# Interface swaps in a minibinder against a PepSY-like protein

The target is a beta-lactamase-inhibitor-like PepSY-like domain-containing protein from Gammaproteobacteria, or possibly one domain of it.

Target sequence: MHKLLLSLCLIFLSISANAEKIGKEGIPTTIMDQIYKKHPNALDFAAEKKSHFAQELLKIYYKEGEEKFVDYYRTDGHFFVSGLIIAADDMMFTDSKEKLKADFKDYHVKQAVLVVNPNGAGEEFDVVLETGGKSWNVLIDKKGNLEKTEVE

The site is a face of beta strands bordered by loops and helices, mixing hydrophobic side chains with polar, often acidic ones. The binder is a three-helix protein of 89 residues.

Starting binder sequence: MKRRERLSSYSEEVISFILYIEGVLDFFFFLLKSPDGDDEIIAKKILKLIKKFRKFPRKLKNSEDPEAEMAEIRSDIDDVFDAFAKKNQ

This is the structural model for those sequences.
């Protein structure tokens, strides 16, 4: 099943990531309408522009109940994928932890987003971590491969 | 292989259930079509299931009622099946 789906995962792309925090009022109304239609009780909206998965995306953060979602929209307003904020301990691929230790040694995970690839390639992780006073964006694919970019 | 290394400390029954859940998730990814409004709801149900499943081996090791933990996961699986069924109506 996984082998029949196209991977949107990027490997080793260095993308200039000026992560801008955008309040609810800065989110396009077409995107807000789509989210409210499916999630009328969604709260605590924020957004961030990001270059992920070989494209420019708008990451939309919101809460629904106890879950903190991160929906990824293309710049044209079309939905791309869903993500869910998870605890760092819930990234429980042993080889992912080992690769993170090898690359970063003493790191602290600030945010981990579990992303379901809609083409069926499996789960992926969109991670923000800190080490040595520096922050990194790390994409971890289903095989445990890392794509990392330092955040200024 | 990395999955087998992670599972080495669990009973055969727990290992079998974990492998079953992984197979069900593979099936859900096969069924998941291009993203749109209907697929978004299903994707979110799958996200919640995966989040719970990733805690599951640790919860079973420390659980006084492992059957209740397994039943909860089965119920979440049923919810995803129901979502796919509704989409195809």
């Amino acid at each position: 099943m996984h082998k029949l789906l196209l991977s949107l995962c990027l490997i080793f792309l260095s993308i200039s990531a000026n992560a801008e925090k955008i309040g609810k009022e800065g989110i396009p109304t077409t995107i807000m309408d789509q989210i409210y239609k499916k999630h009328p009780n969604a709260l605590d909206f924020a957004a961030e522009k990001k270059s992920h998965f070989a494209q420019e995306l708008l990451k939309i953060y919101y809460k629904e109940g106890e879950e903190k979602f991160v929906d990824y929209y293309r710049t044209d307003g079309h939905f791309f994928v869903s993500g869910l904020i998870i605890a760092a301990d819930d990234m429980m691929f042993t080889d992912s932890k080992e690769k993170l230790k090898a690359d970063f040694k003493d790191y602290h995970v600030k945010q981990a987003v579990l992303v379901v690839n809609p083409n069926g390639a499996g789960e992926e992780f969109d991670v923000v971590l800190e080490t040595g006073g520096k922050s990194w964006n790390v994409l971890i694919d289903k095989k445990g491969n890392l794509e990392k970019t330092e955040v200024e | 292989m990395k999955r087998r290394e992670r599972l080495s400390s669990y009973s055969e029954e727990v290992i079998s259930f974990i492998l079953y859940i992984e197979g069900v998730l593979d099936f859900f990814f096969f069924l998941l079509k291009s993203p749109d409004g209907d697929d978004e709801i299903i994707a979110k149900k799958i996200l919640k299931l995966i989040k719970k499943f990733r805690k599951f081996p640790r919860k079973l090791k420390n659980s006084e009622d492992p059957e209740a933990e397994m039943a909860e996961i089965r119920s979440d699986i049923d919810d995803v099946f129901d979502a796919f069924a509704k989409k195809n109506q």

All structures and binding effects described here are computed predictions, not measurements. Each round applies several swaps to the best binder so far, called the baseline.

## Round 1

I41V/K44H/R74K is predicted to be helpful and becomes the baseline. Binder His44 keeps the lysine's hydrogen bonds to target Tyr62 and Ser82, adds one to His39, and exchanges the Asp71 salt bridge for a hydrogen bond. A ring that both donates and accepts may suit this polar cluster, though its effect is not isolated. Binder Val41 still touches target Lys38, and binder position 74 has no stable contact.

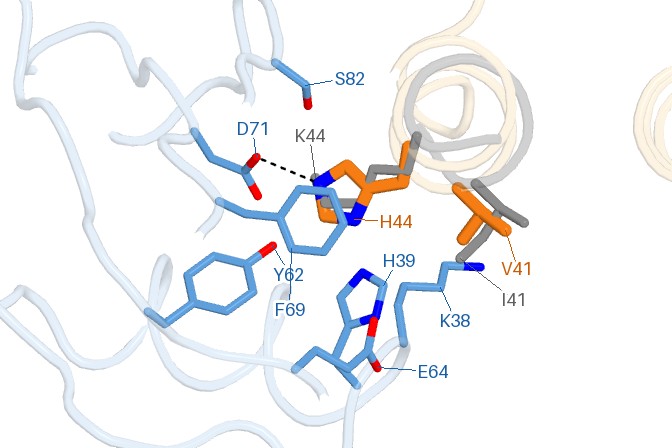
K44H and I41V near target Lys38, His39, Tyr62 and Asp71, with old side chains gray, new ones orange and target residues blue. Throughout, dashed lines are the polar contacts of just the one model drawn; the text follows the consensus of the predictions, so the two can differ.

## Round 2

With L47V/K48P, predicted affinity falls steeply, and the baseline stands. Binder Leu47 lies across target Phe69, Leu84, Leu114 and Val116, while binder Lys48 meets target Glu67 and Phe69. The variant cannot be placed reliably. Valine probably underfills the hydrophobic patch, and proline may distort the second helix.

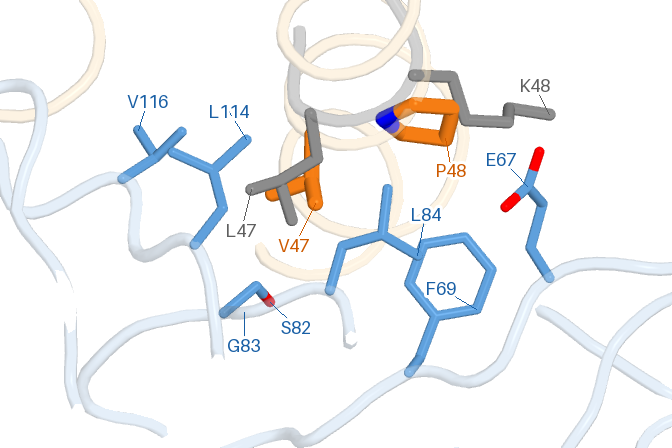
L47V and K48P overlaid on the earlier pose, near target Glu67, Phe69, Leu84 and Leu114.

## Round 3

E40A/H44Y/L47E is predicted to be severely damaging and is dropped. No trustworthy complex emerges. Burying glutamate in the hydrophobic seat of binder Leu47 is likely costly, and the other swaps may upset hydrogen bonds to target His39 and Tyr62.

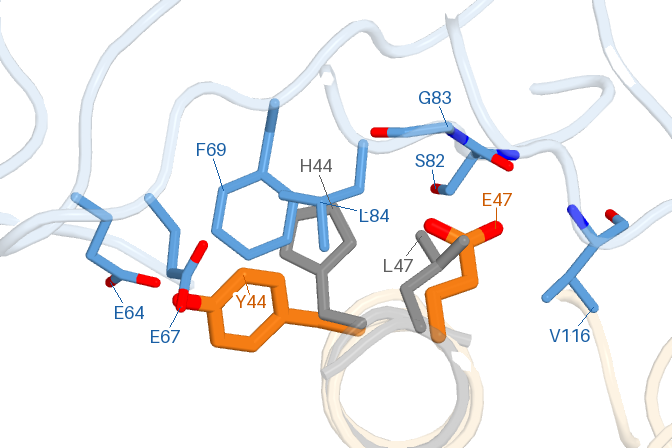
L47E and H44Y overlaid on the earlier pose, near target Glu64, Phe69 and Leu84.

## Round 4

The L32W/A43V/R54N/R58V variant is expected to be a much weaker binder and is not kept. Binder Arg54 forms a salt bridge with target Glu123, bonds to the Asp90 backbone and leans against Phe93 and Phe125. The shorter asparagine hardly reaches the target, a plausible source of the loss. Binder position 32 also moves from target Pro118 to Val116, and binder Val43 meets target Ser82.

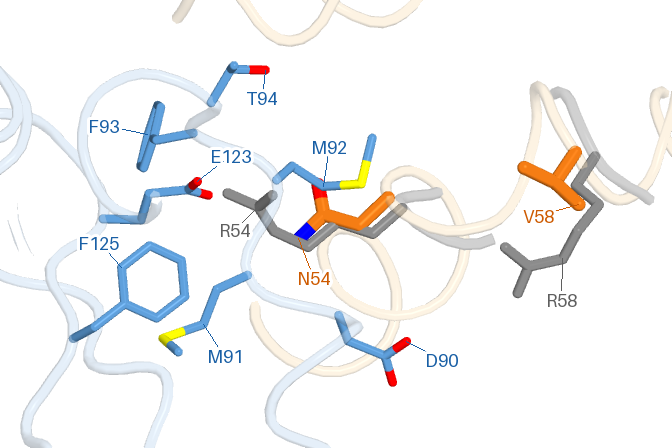
R54N and R58V with target Asp90, Phe93, Glu123 and Phe125.

## Round 5

E40I/V41N/K55R is predicted to be tolerated without gain, so the baseline stays. Binder Ile40 keeps contact with target Phe79 and loses the glutamate's hydrogen bonds to His39 and Tyr62, but it also removes a negative charge near target Asp71. These effects may cancel. Binder Asn41 and Arg55 preserve contacts with target Lys38 and Asp90, respectively.

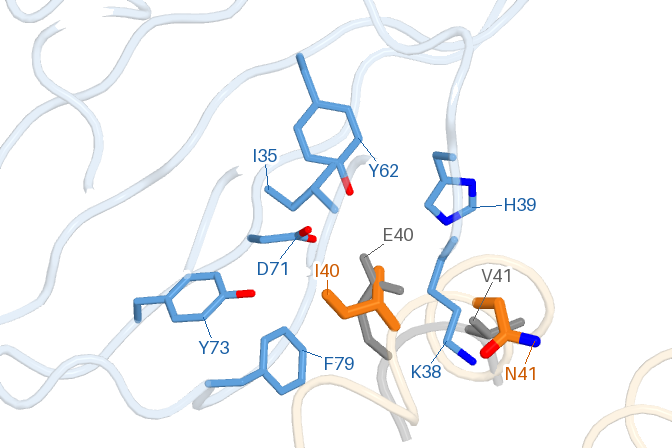
E40I and V41N with target Lys38, His39, Asp71 and Phe79.

## Round 6

Predicted affinity falls sharply with V41A/H44N, which is discarded. The bound position becomes uncertain. Both side chains shrink, so binder Asn44 may fail to span target His39, Tyr62, Asp71 and Ser82, while binder Ala41 offers target Lys38 less surface.

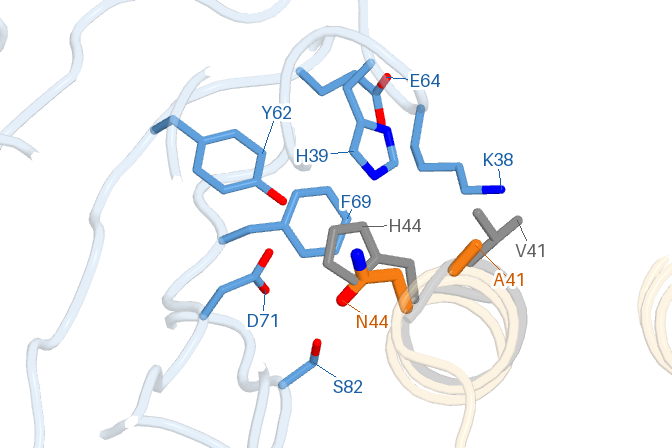
H44N and V41A overlaid on the earlier pose, near target Lys38, His39, Tyr62 and Asp71.

## Round 7

F29D/K33R/L47M/K48Q is predicted to be very harmful and is set aside. Without a dependable complex, the cause is unclear. Aspartate replaces binder Phe29, which covers target Val116, Gly122 and Glu123, and may repel that glutamate. Flexible methionine may also fit less snugly than binder Leu47.

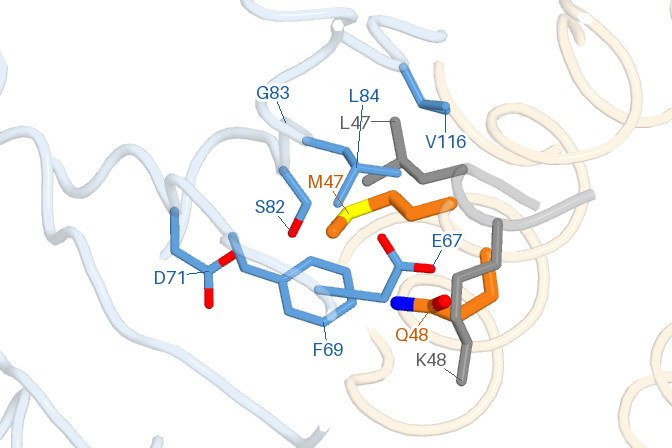
L47M and K48Q overlaid on the earlier pose, near target Glu67, Phe69, Leu84 and Val116.

## Round 8

For A43Q/I50N/K51I/R54M, predicted affinity falls far below the baseline, which is retained. Binder positions 51 and 54 lose their salt bridges to target Glu67 and Glu123, and polar binder Asn50 now faces target Leu114. Binder His44 also loses hydrogen bonds to target Tyr62 and Asp71. New contacts from binder Gln43 and Ile51 apparently cannot compensate.

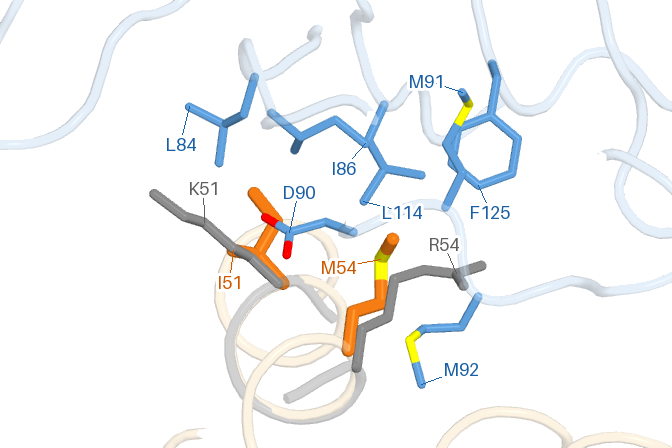
R54M and K51I with target Leu84, Ile86, Asp90 and Phe125.

## Round 9

D26E/F29D/D38K is predicted to be strongly damaging and is not adopted. Binder Glu26 preserves a salt bridge to target Lys142, and binder position 38 remains peripheral. Binder Asp29 bonds to the target Gly122 backbone but gives up the phenyl ring's packing. That loss, with added negative charge near target Glu123, may explain the result.

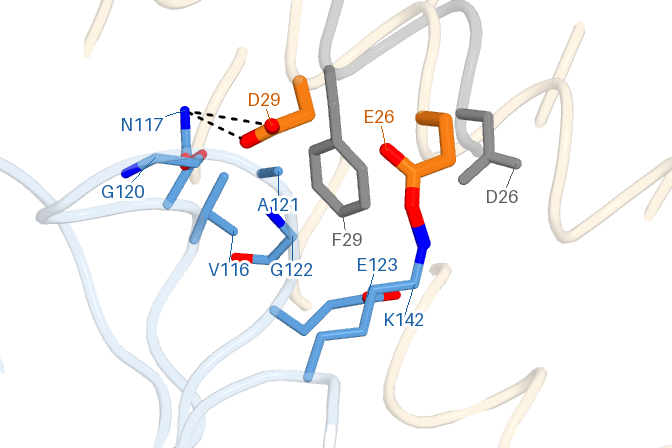
F29D and D26E with target Val116, Gly122, Glu123 and Lys142.

## Round 10

A43E/I46A/I50M is expected to give a far weaker binder, leaving the baseline unchanged. Binder Ile46 and Ile50 rest on target Val116 and Leu114, respectively, whereas the variant has no reliable placement. Altering this hydrophobic contact while adding a nearby charge probably loosens the fit.

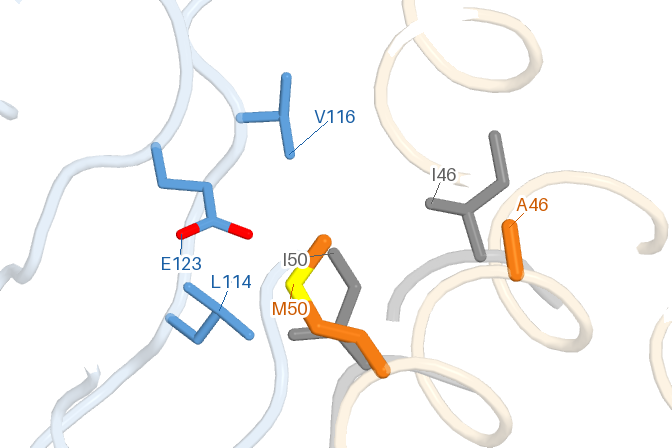
I50M and I46A with target Leu114, Val116 and Glu123.

## Round 11

R3E/E40N/L47P/K48H is predicted to be highly harmful and is abandoned. The binding geometry is unresolved. Proline at binder position 47 is the leading suspect, since it removes the leucine's reach toward target Leu84 and Leu114 and interrupts helical hydrogen bonding.

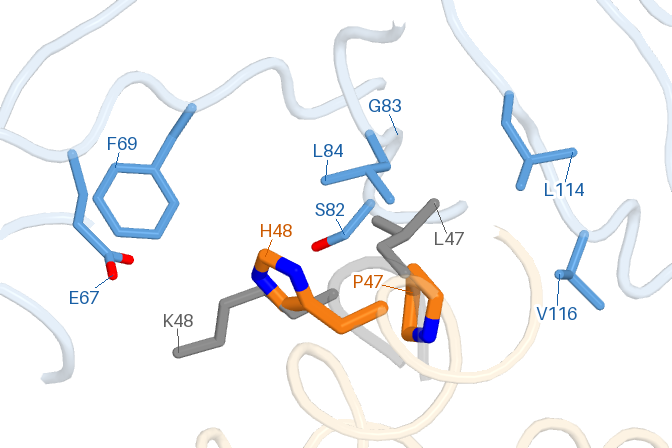
L47P and K48H with target Glu67, Phe69, Leu84 and Leu114.

## Round 12

Predicted affinity rises with E40T/R54Y, and both swaps enter the baseline. Binder Tyr54 lies against target Met92, Leu114 and Phe125, replacing the arginine's salt bridge to Glu123 with a hydrogen bond. Binder Thr40 keeps contact with target His39 and Phe79 without placing a negative charge near Asp71. Either swap could contribute, and the gain comes despite binder His44 losing hydrogen bonds to target His39 and Ser82.

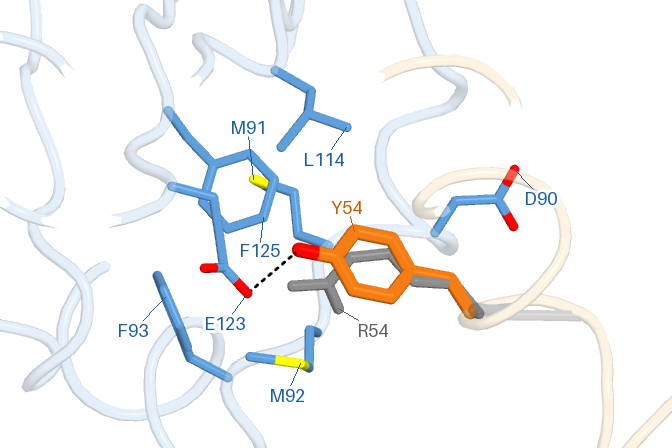
R54Y with target Met92, Leu114, Glu123 and Phe125.

## Round 13

The K33H/T40Y/H44R variant is expected to be a much weaker binder and is dropped. Binder Tyr40 bonds to target His39, Tyr62 and Asp71, while binder Arg44 gains a salt bridge to target Glu64 but lacks the histidine's bond to Asp71. Binder Pro35 and Asp38 lose contacts with target Phe79 and Lys37. The larger side chains may displace that binder loop, but the contacts do not clearly explain so large a loss.

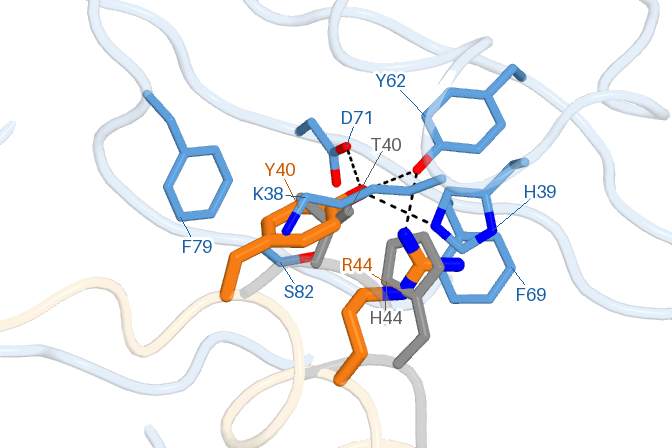
H44R and T40Y with target His39, Tyr62, Asp71 and Phe79.

## Round 14

L25Q/G37P is predicted to be severely damaging, so the baseline holds. Binder Leu25 has no lasting target contact, and binder Gly37 only grazes target Gln34, Lys38 and Phe79. The variant yields no credible complex, perhaps because proline forbids a loop shape that glycine allows.

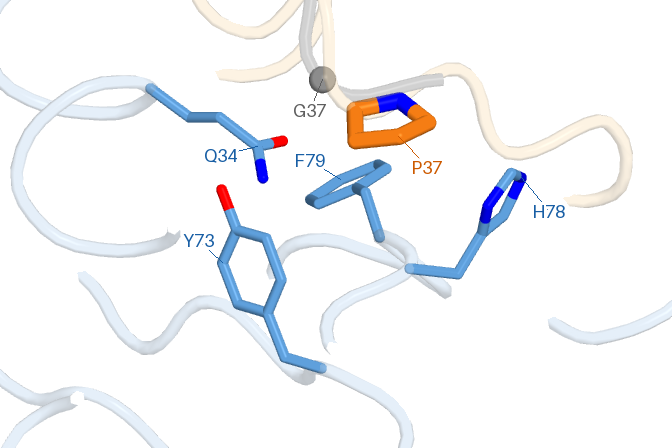
G37P overlaid on the earlier pose, near target Gln34, Tyr73, His78 and Phe79.

## Round 15

L32M/A43N is predicted to be harmless but no improvement, and is not carried forward. Binder Met32 reaches target Val116 and Pro118, and binder Asn43 meets target Ser82, where their predecessors make only glancing contact. Losses elsewhere, including binder Pro35 against target Phe79, may offset these gains.

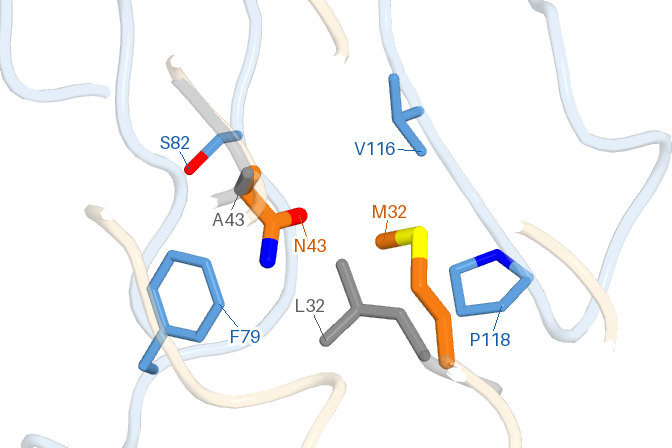
A43N and L32M with target Ser82, Val116 and Pro118.

## Round 16

L25Q/F29N/R58K/V80T is predicted to be advantageous and becomes the baseline. The pose shifts, and binder Gln25 now hydrogen bonds to target Glu123. Binder Asn29 bonds to that glutamate's side chain and backbone while keeping contact with target Val116. Neutral amides can donate bonds to a carboxylate, which may distinguish asparagine from the aspartate tried earlier.

Binder Lys33 also gains a bond to the target Gly120 backbone, while binder Lys58 and Thr80 make no stable contact. The presence of L25Q here points toward G37P as the problem in round 14.

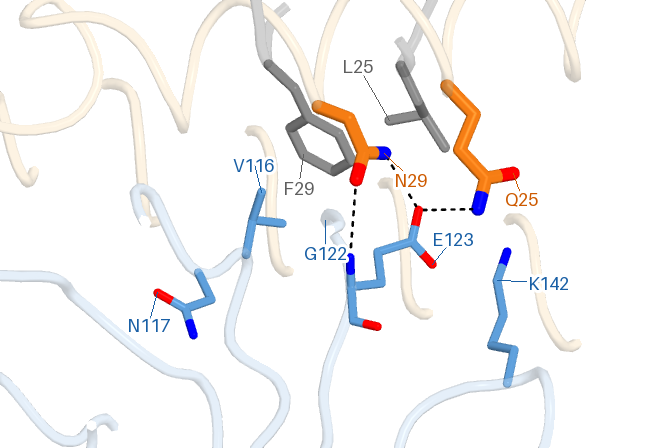
F29N and L25Q with target Val116, Gly122 and Glu123.

## Round 17

With L32I/A43I/K55Q, predicted affinity falls, and the baseline is kept. Binder Gln55 reduces the salt bridge with target Asp90 to a hydrogen bond, and binder Asn29 loses packing against target Val116 and Glu123. These changes seem to outweigh new contacts from binder Ile32 and Ile43 to target Asn117 and Phe79.

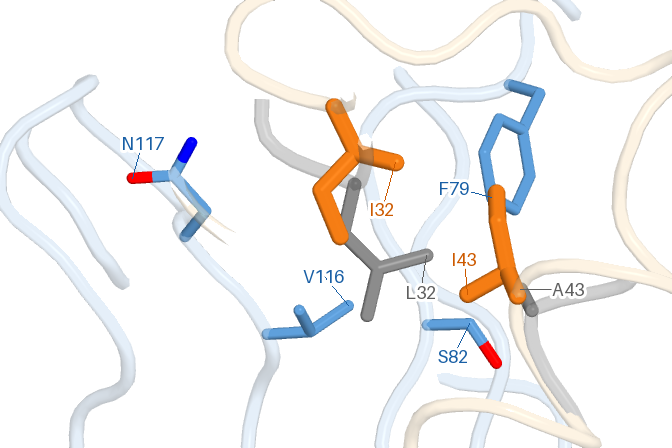
L32I and A43I with target Phe79, Val116 and Asn117.

## Round 18

A43F/K48W/I50M/K55E is predicted to be harmful and is discarded. Binder Glu55 puts a like charge beside target Asp90, probably turning attraction into repulsion. Binder Trp48 loses target Phe69, and binder Met50 moves from target Leu114 to Val116 and Glu123. Added packing by binder Phe43 around target Phe79 appears insufficient to compensate.

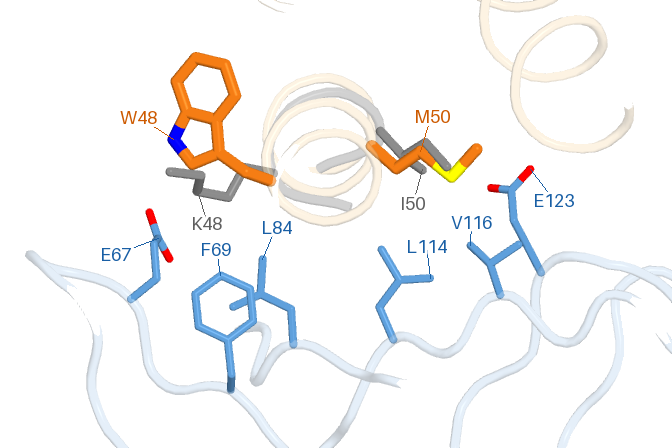
I50M and K48W with target Glu67, Phe69, Leu114 and Val116.

## The resulting design and the target's preferences

The best design is the round 16 baseline, which is expected to be a far stronger binder than the start. It carries L25Q/F29N/E40T/I41V/K44H/R54Y/R58K/R74K/V80T.

Final binder sequence: MKRRERLSSYSEEVISFILYIEGVQDFFNFLLKSPDGDDTVIAHKILKLIKKFYKFPKKLKNSEDPEAEMAEIKSDIDDTFDAFAKKNQ

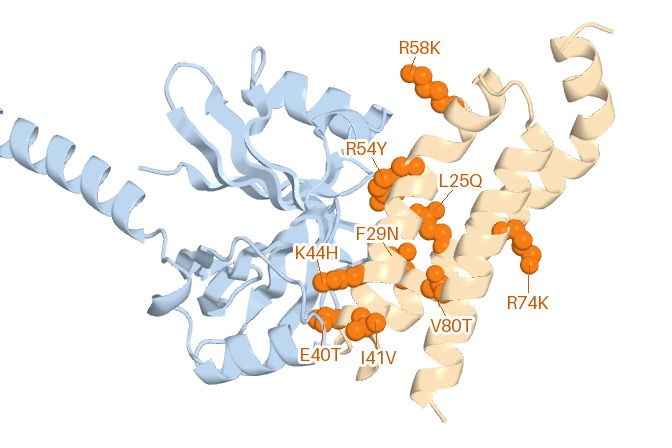
The final complex, with the target pale blue, the binder pale orange and side chains that differ from the start as orange spheres.

The predictions favor an unbroken second helix laid across the target's strands, although preferences at single positions are inferred from grouped swaps. At its center, binder Leu47 and Ile50 supply aliphatic side chains for the patch around target Leu84 and Leu114. Binder Tyr54 extends this packing to target Phe93 and Phe125 and offers a hydrogen bond to Glu123.

Around that core, the favored chemistry is polar. Binder His44 suits the cluster around target His39 and Tyr62, accompanied by a small, uncharged residue such as threonine at binder position 40. Neutral amides at binder positions 25 and 29 engage target Glu123, and positive side chains at binder positions 51 and 55 pair with target Glu67 and Asp90.

The predictions disfavor proline in the binder's second helix or the preceding loop, shortened or polar side chains in the hydrophobic center, and acidic residues at binder positions 29 and 55. Every variant that replaces binder His44 or Leu47 is predicted to bind far more weakly, and none that enlarges binder Ala43 brings a predicted gain.